The target is the bacterial transcriptional regulator MraZ.

Target sequence: MLKGEYSHNIDAKGRLIIPAKFRDDLGEHFVITKGMENCLYVYPEAEWTAFEEKLNALPTTTDKKARAFAYFFQGSAADGDLDKQGRTLIPSVLRTFAHLDKEVVFIGMGKRAEIWDKARWDEKNAEVELNIEDIASDMEESGFSI

Starting binder sequence: SEEEREARAENIYYHLMVEYLEAFDRESMERVANKLRAFLARYPDSEVYDSAQTILEAQEELIRRQ

Structure prediction before any mutation:
């Protein structure tokens, strides 16, 4: 399954080598869209189809939050294809959303992969370590752990 | 603070929405529905309450169709 962390450089044309370990699980056709916290989500085609079906079933006419999610995921979704060197093009809109500069990190998350700017990924990890300490302190103050 | 509580509620809601969208088998669907019920009980005054209720109803409908 999609698991692990791999670093690669994005080239001047916006192409990123997909780690060989992920290529069988992603297949030759996949979808790249916006992800939470300004990363990119990458879904194999079958998983994206099921994901999109559930989005389409939401009452987007009457639920503004559901409509916002539909815009967020579907409005920016791009079809991904692997070339013969195992590269895929990341459209410039998505590169801008995720702040991709040069070095990127490819993260396996089970049913999806994620693409992060390396510097932002490192900053997120440092922030998570601080938040874990704060979370533990908050739980002690509220009595959850005692 | 109420601002920190609402920020936590919104963060949980966004992650539950992604879990909902990725739940394809009955076990995953039931797990998401249980999390949404717990969320609604914990955050009855959140700005995302109505949207979370909508997602729960959608999840319950999909489970019923199984």
């Amino acid at each position: 399954m999609l698991k692990g962390e791999y670093s690669h450089n994005i080239d001047a044309k916006g192409r990123l080598i997909i780690p060989a370990k992920f290529r069988d699980d992603l297949g030759e056709h996949f979808v790249i869209t916006k992800g939470m916290e300004n990363c990119l989500y990458v879904y194999p085609e079958a998983e994206w189809t099921a994901f999109e079906e559930k989005l389409n079933a939401l009452p987007t006419t009457t639920d503004k939050k559901a409509r916002a999610f539909a815009y967020f995921f579907q409005g920016s979704a791009a079809d991904g294809d692997l070339d013969k060197q195992g590269r895929t093009l990341i459209p410039s809109v998505l590169r801008t959303f995720a702040h991709l500069d040069k070095e990127v990190v490819f993260i396996g998350m089970g049913k999806r992969a994620e693409i992060w700017d390396k510097a932002r990924w490192d900053e997120k990890n440092a922030e998570v370590e601080l938040n874990i300490e704060d979370i533990a302190s908050d739980m002690e103050e509220s009595g959850f752990s005692i | 603070s109420e601002e920190e509580r609402e920020a936590r509620a919104e963060n949980i809601y966004y992650h539950l929405m992604v879990e909902y969208l990725e739940a394809f088998d009955r076990e995953s669907m039931e797990r998401v529905a249980n999390k949404l019920r717990a969320f609604l009980a914990r955050y009855p005054d959140s700005e995302v309450y109505d949207s979370a209720q909508t997602i729960l109803e959608a999840q319950e409908e999909l489970i019923r169709r199984q």

All structures and effects on binding described here were computed, not measured.

The first design made the change Y14V in the binder's first helix, where the tyrosine lay against target M36 and F69. It came out ahead in the prediction and became the working design. Valine reached the same residues, suggesting that this nonpolar patch had no need of a bulky ring. Elsewhere, binder F24 and S28 picked up target K111.

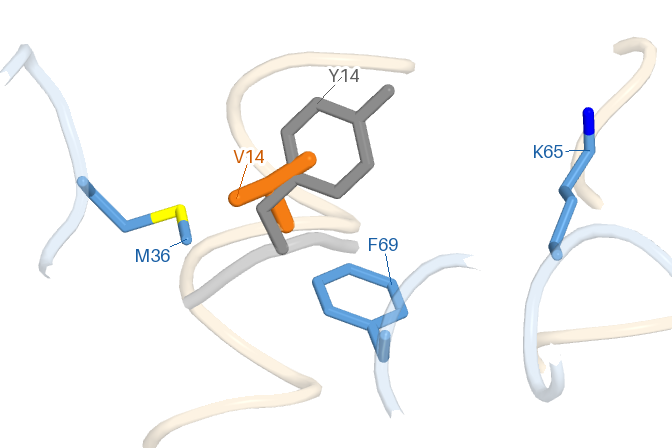
Y14V beside target M36, K65 and F69, with the old side chain in gray, the new one in orange and target residues in blue. Only one of the repeated predictions is pictured each time, with dashes for its possible hydrogen bonds; a bond that most other predictions lack is treated as absent in the text.

Farther along that helix, L21M replaced a leucine nestled among target F51, K54, L55 and F73. The prediction put this design far behind the working design. The binder could not be placed with confidence, leaving no new contacts to interpret. Possibly the flexible, unbranched methionine filled this largely hydrophobic site less well than leucine.

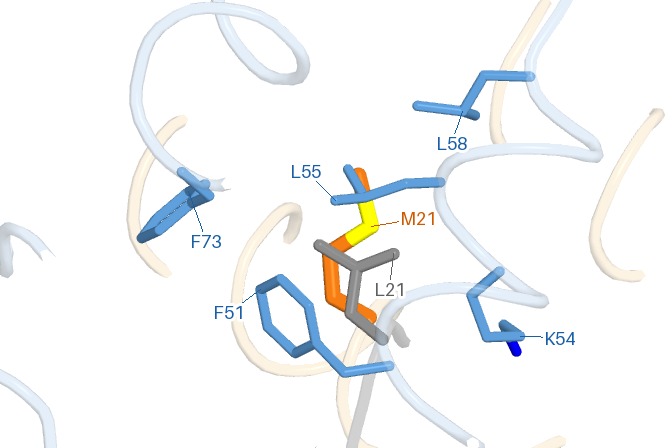
L21M with target F51, K54, L55, L58 and F73.

The next design paired F24S, in the loop after the first helix, with V48Y in the third helix. The phenylalanine had touched target E47, A50, F51 and K111, and the valine target K65. Together they came out ahead, and both entered the working design. Binder S24 hydrogen-bonded to target K111 as binder S28 let go of it, while Y48 stayed against target K65, which gained a salt bridge from the binder's own E47. A small polar residue may have suited the loop's charged surroundings, but neither change could be credited alone.

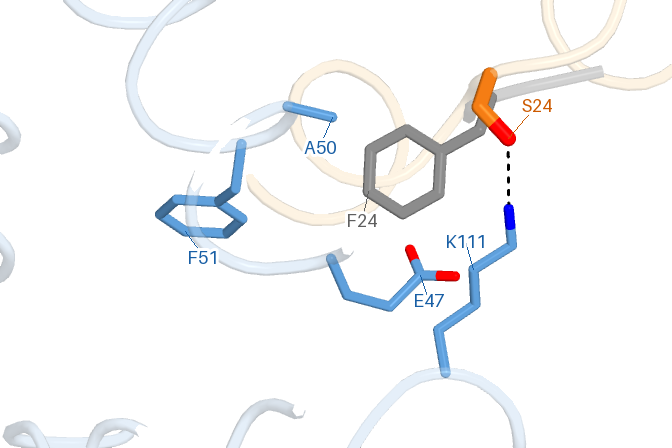
F24S with target E47, A50, F51 and K111.

R8K and M17K were then combined in the first helix. The arginine had formed salt bridges with target D138 and E141, and the methionine had rested on target L58 and F69. This pair fell far behind in the prediction, and no reliable binding arrangement emerged. R8K preserved the charge, whereas M17K brought a new charge to a hydrophobic surface, making it the likelier cause.

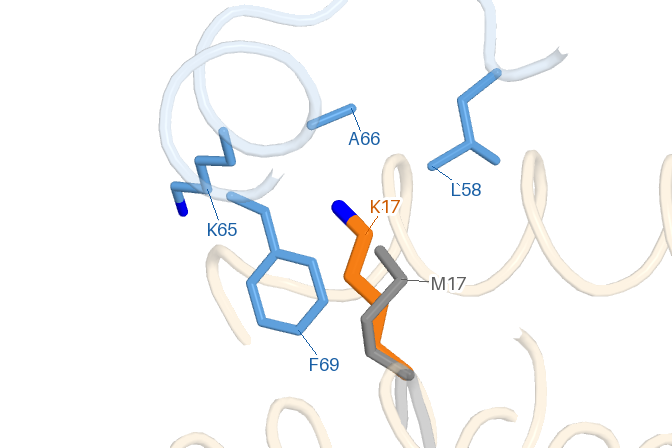
M17K with target L58, K65, A66 and F69.

Another first-helix design joined V18M with Y20V. The valine had contacted target M36, Y41 and F73; the tyrosine had lain along target K54 and L58, with a backbone hydrogen bond to K54. The result was far behind the working design. The binder shifted, its M18 meeting target F69 and F73 and its V20 keeping only the backbone bond. Either the longer side chain at 18 or the lost packing at 20 could have been responsible.

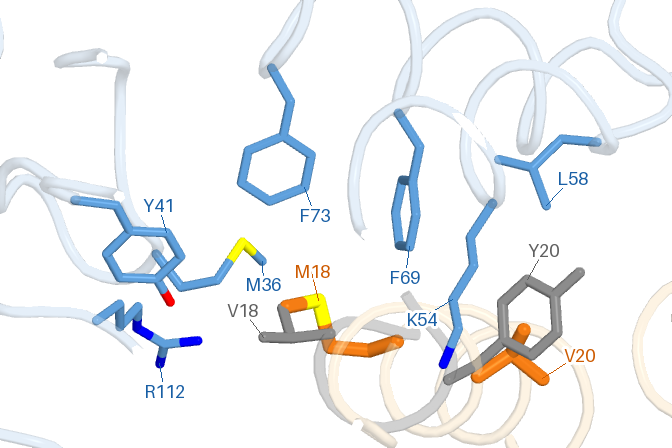
V18M and Y20V with target M36, Y41, K54, L58, F69, F73 and R112.

In the third helix, L62Q altered a leucine that leaned on target K54. It came out about level in the prediction and was not kept. Glutamine preserved the contact and added a hydrogen bond to the lysine, which perhaps brought little because water could supply the same bond.

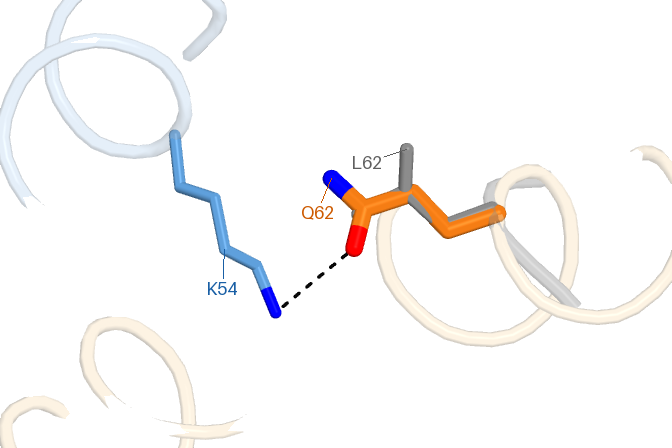
L62Q next to target K54.

R8M took away the binder arginine that paired with target D138 and E141. The prediction showed little difference, and the working design kept R8. Methionine found no lasting partner on the target, so those salt bridges appeared dispensable. That also strengthened the suspicion that M17K had caused the earlier setback.

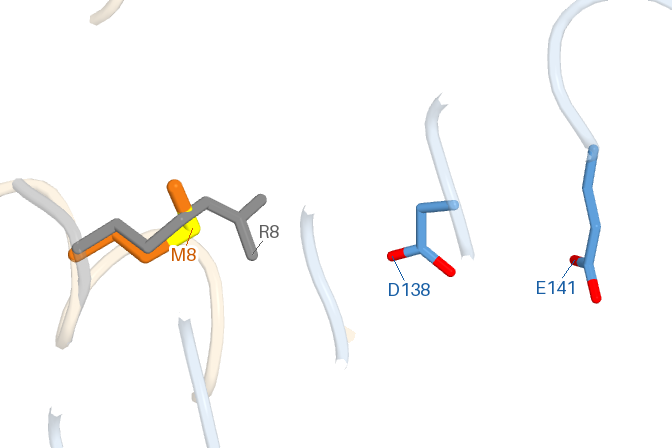
R8M with target D138 and E141.

L21F revisited the leucine among target F51, K54, L55 and F73, accompanied by Y43N at a binder loop position with no stable target contact. The design landed far behind. Binder F21 touched target L58 in place of F73, binder M17 lost L58, and N43 remained unengaged. The larger ring may have crowded its neighbor, although an effect of Y43N on the binder's fold could not be excluded.

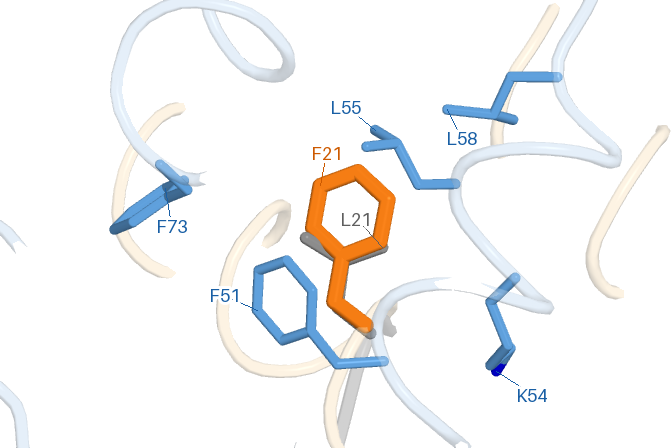
L21F among target F51, K54, L55, L58 and F73.

Y20W was tried with L62Q, changing the tyrosine on target K54 and L58 and the leucine beside that same lysine. In the prediction, the combination finished far behind. Tryptophan retained the tyrosine's contacts and glutamine hydrogen-bonded to K54, but binder Y13 and V14 both lost target F69. Since L62Q alone had been neutral, the larger ring was the likely cause, perhaps by unsettling the first helix's seating.

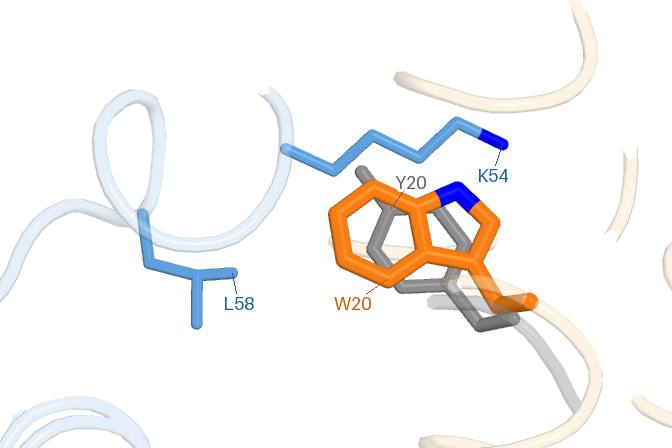
Y20W with target K54 and L58.

L62R next put arginine in place of the leucine against target K54. This design came out behind. The arginine still touched the lysine, bringing positive charges close together, and binder Y20 lost both its packing and its backbone bond there. Repulsion was a plausible reason, given that uncharged glutamine had been tolerated.

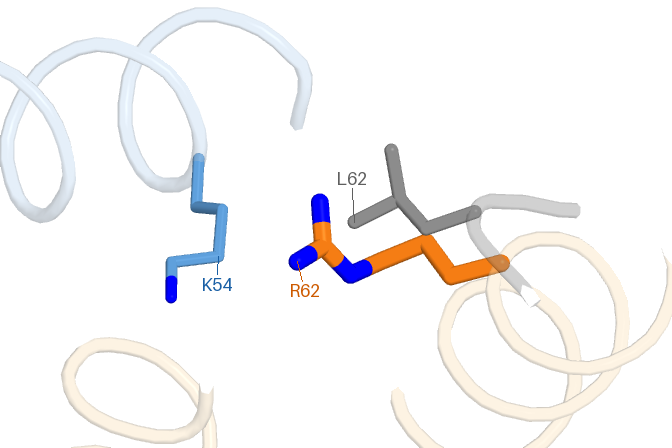
L62R next to target K54.

V14I enlarged the valine on target M36 and F69, while L62Q again replaced the leucine by target K54. The pair ran roughly even with the working design, and neither change was carried forward. Isoleucine kept the valine's partners and glutamine added its hydrogen bond to K54. Binder position 14 seemed to accept either branched aliphatic residue.

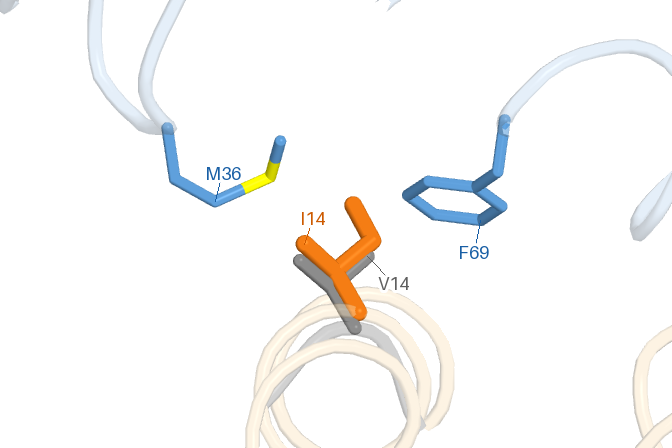
V14I with target M36 and F69.

Y20I, made alone, exchanged the tyrosine lying along target K54 and L58 for a branched side chain. It came out far behind in the prediction. Isoleucine held the backbone bond to K54 but packed against neither residue, and binder Y13 and V14 came away from target F69. Hydrophobicity alone was apparently insufficient here; the tyrosine's size and flat shape probably mattered.

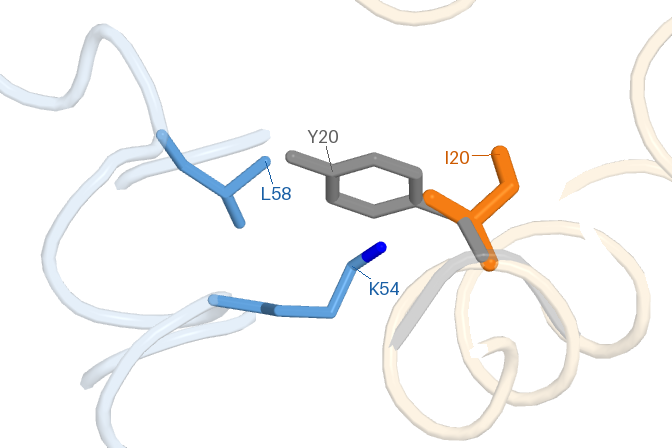
Y20I with target K54 and L58.

Y20H changed the same tyrosine, together with R42A in the second helix, where the arginine had touched target E141 and hydrogen-bonded to its backbone. The prediction placed this design behind. Histidine only grazed target K54 and L58. Alanine met target M139 and made a backbone bond to S142, while binder R5 formed salt bridges with target D138 and E141. Poorer packing by the smaller ring was a reasonable explanation, but R42A may have contributed.

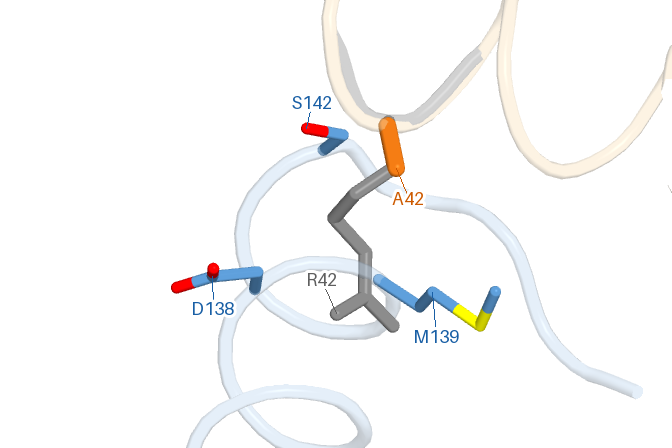
R42A with target D138, M139 and S142, the old binder laid onto the new pose.

At the end of the first helix, E22M replaced a glutamate that had hydrogen-bonded to target Y43, touched Y43 and F51, and formed a salt bridge with target R112. It came out ahead and joined the working design. Methionine settled against target Y41 and F73, and the binder shifted. Its E10 gained a salt bridge to target K65, its Y13 traded target K65 and F69 for a hydrogen bond to D63, and its V14 left target M36. This aromatic patch probably suited a nonpolar side chain better than a carboxylate, which is costly to strip of water.

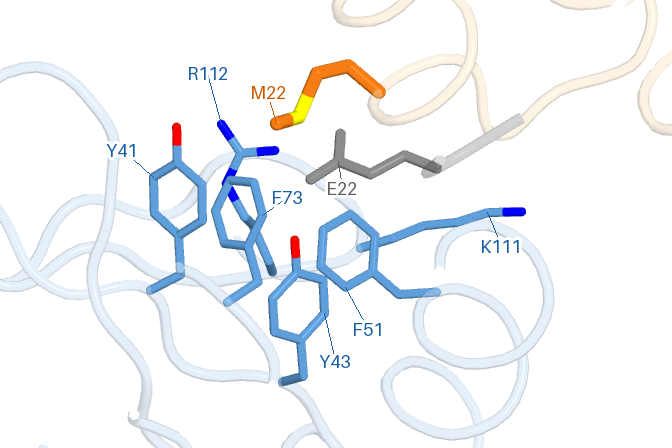
E22M with target Y41, Y43, F51, F73, K111 and R112.

Y48V restored the starting residue where the binder's tyrosine rested on target K65. The predicted outcome was essentially level, so Y48 stayed. Valine made no persistent target contact, and binder E10 stopped packing against K65. The tyrosine thus seemed to add little, hinting that F24S had driven their joint gain, though the binder had shifted since then.

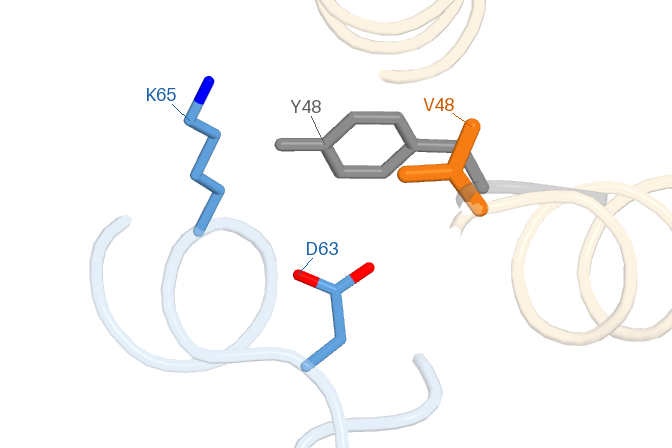
Y48V with target D63 and K65.

E10M and L62Y changed the first-helix glutamate paired with target K65 and the third-helix leucine on target K54. They came out behind in the prediction. Methionine still touched K65 but could not form the salt bridge, and tyrosine lay against target E53 instead of K54. Either loss might have explained the result.

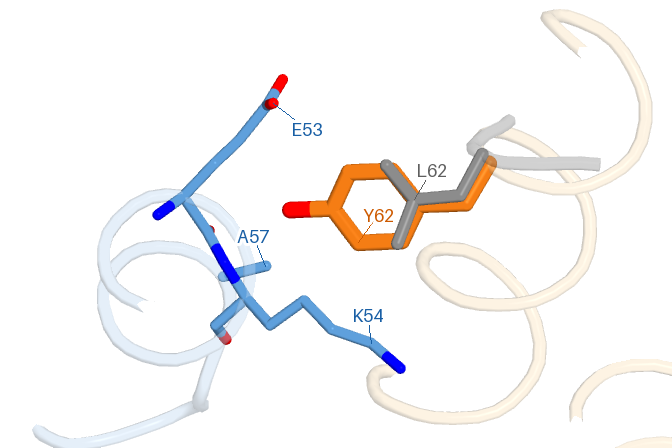
L62Y with target E53, K54 and A57.

The best design overall carried Y14V, E22M, F24S and V48Y. It came out far ahead of the starting binder in the prediction, with a confidently modelled interface.

Final binder sequence: SEEEREARAENIYVHLMVEYLMASDRESMERVANKLRAFLARYPDSEYYDSAQTILEAQEELIRRQ

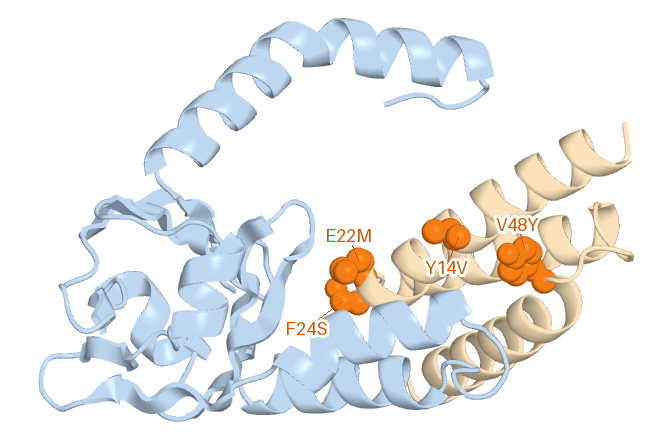
The whole final complex, with the target in pale blue, the binder in pale orange and side chains that differ from the start as orange spheres.

The predictions favored a first helix presenting a nonpolar face to target L55, L58, F69, F73 and Y41. On the binder, that meant valine or isoleucine at 14, methionine at 17, valine at 18, leucine at 21 and methionine at 22. Tyrosine was preferred at 20, against target K54 and L58, as every design that replaced it fell behind. Polar contacts bordered this face, with binder E10 on target K65, binder Y13 and S51 on target D63, binder S24 on target K111 and binder R65 on target E53, though their separate worth was not established.

Binder positions 8 and 48 tolerated substitution, and 62 accepted leucine or glutamine. The predictions argued against replacing binder Y20 or L21, against a positive charge beside target K54 and, less directly, against a charge at binder position 17. Well-fitted nonpolar packing generally appeared to matter more than an extra hydrogen bond or salt bridge.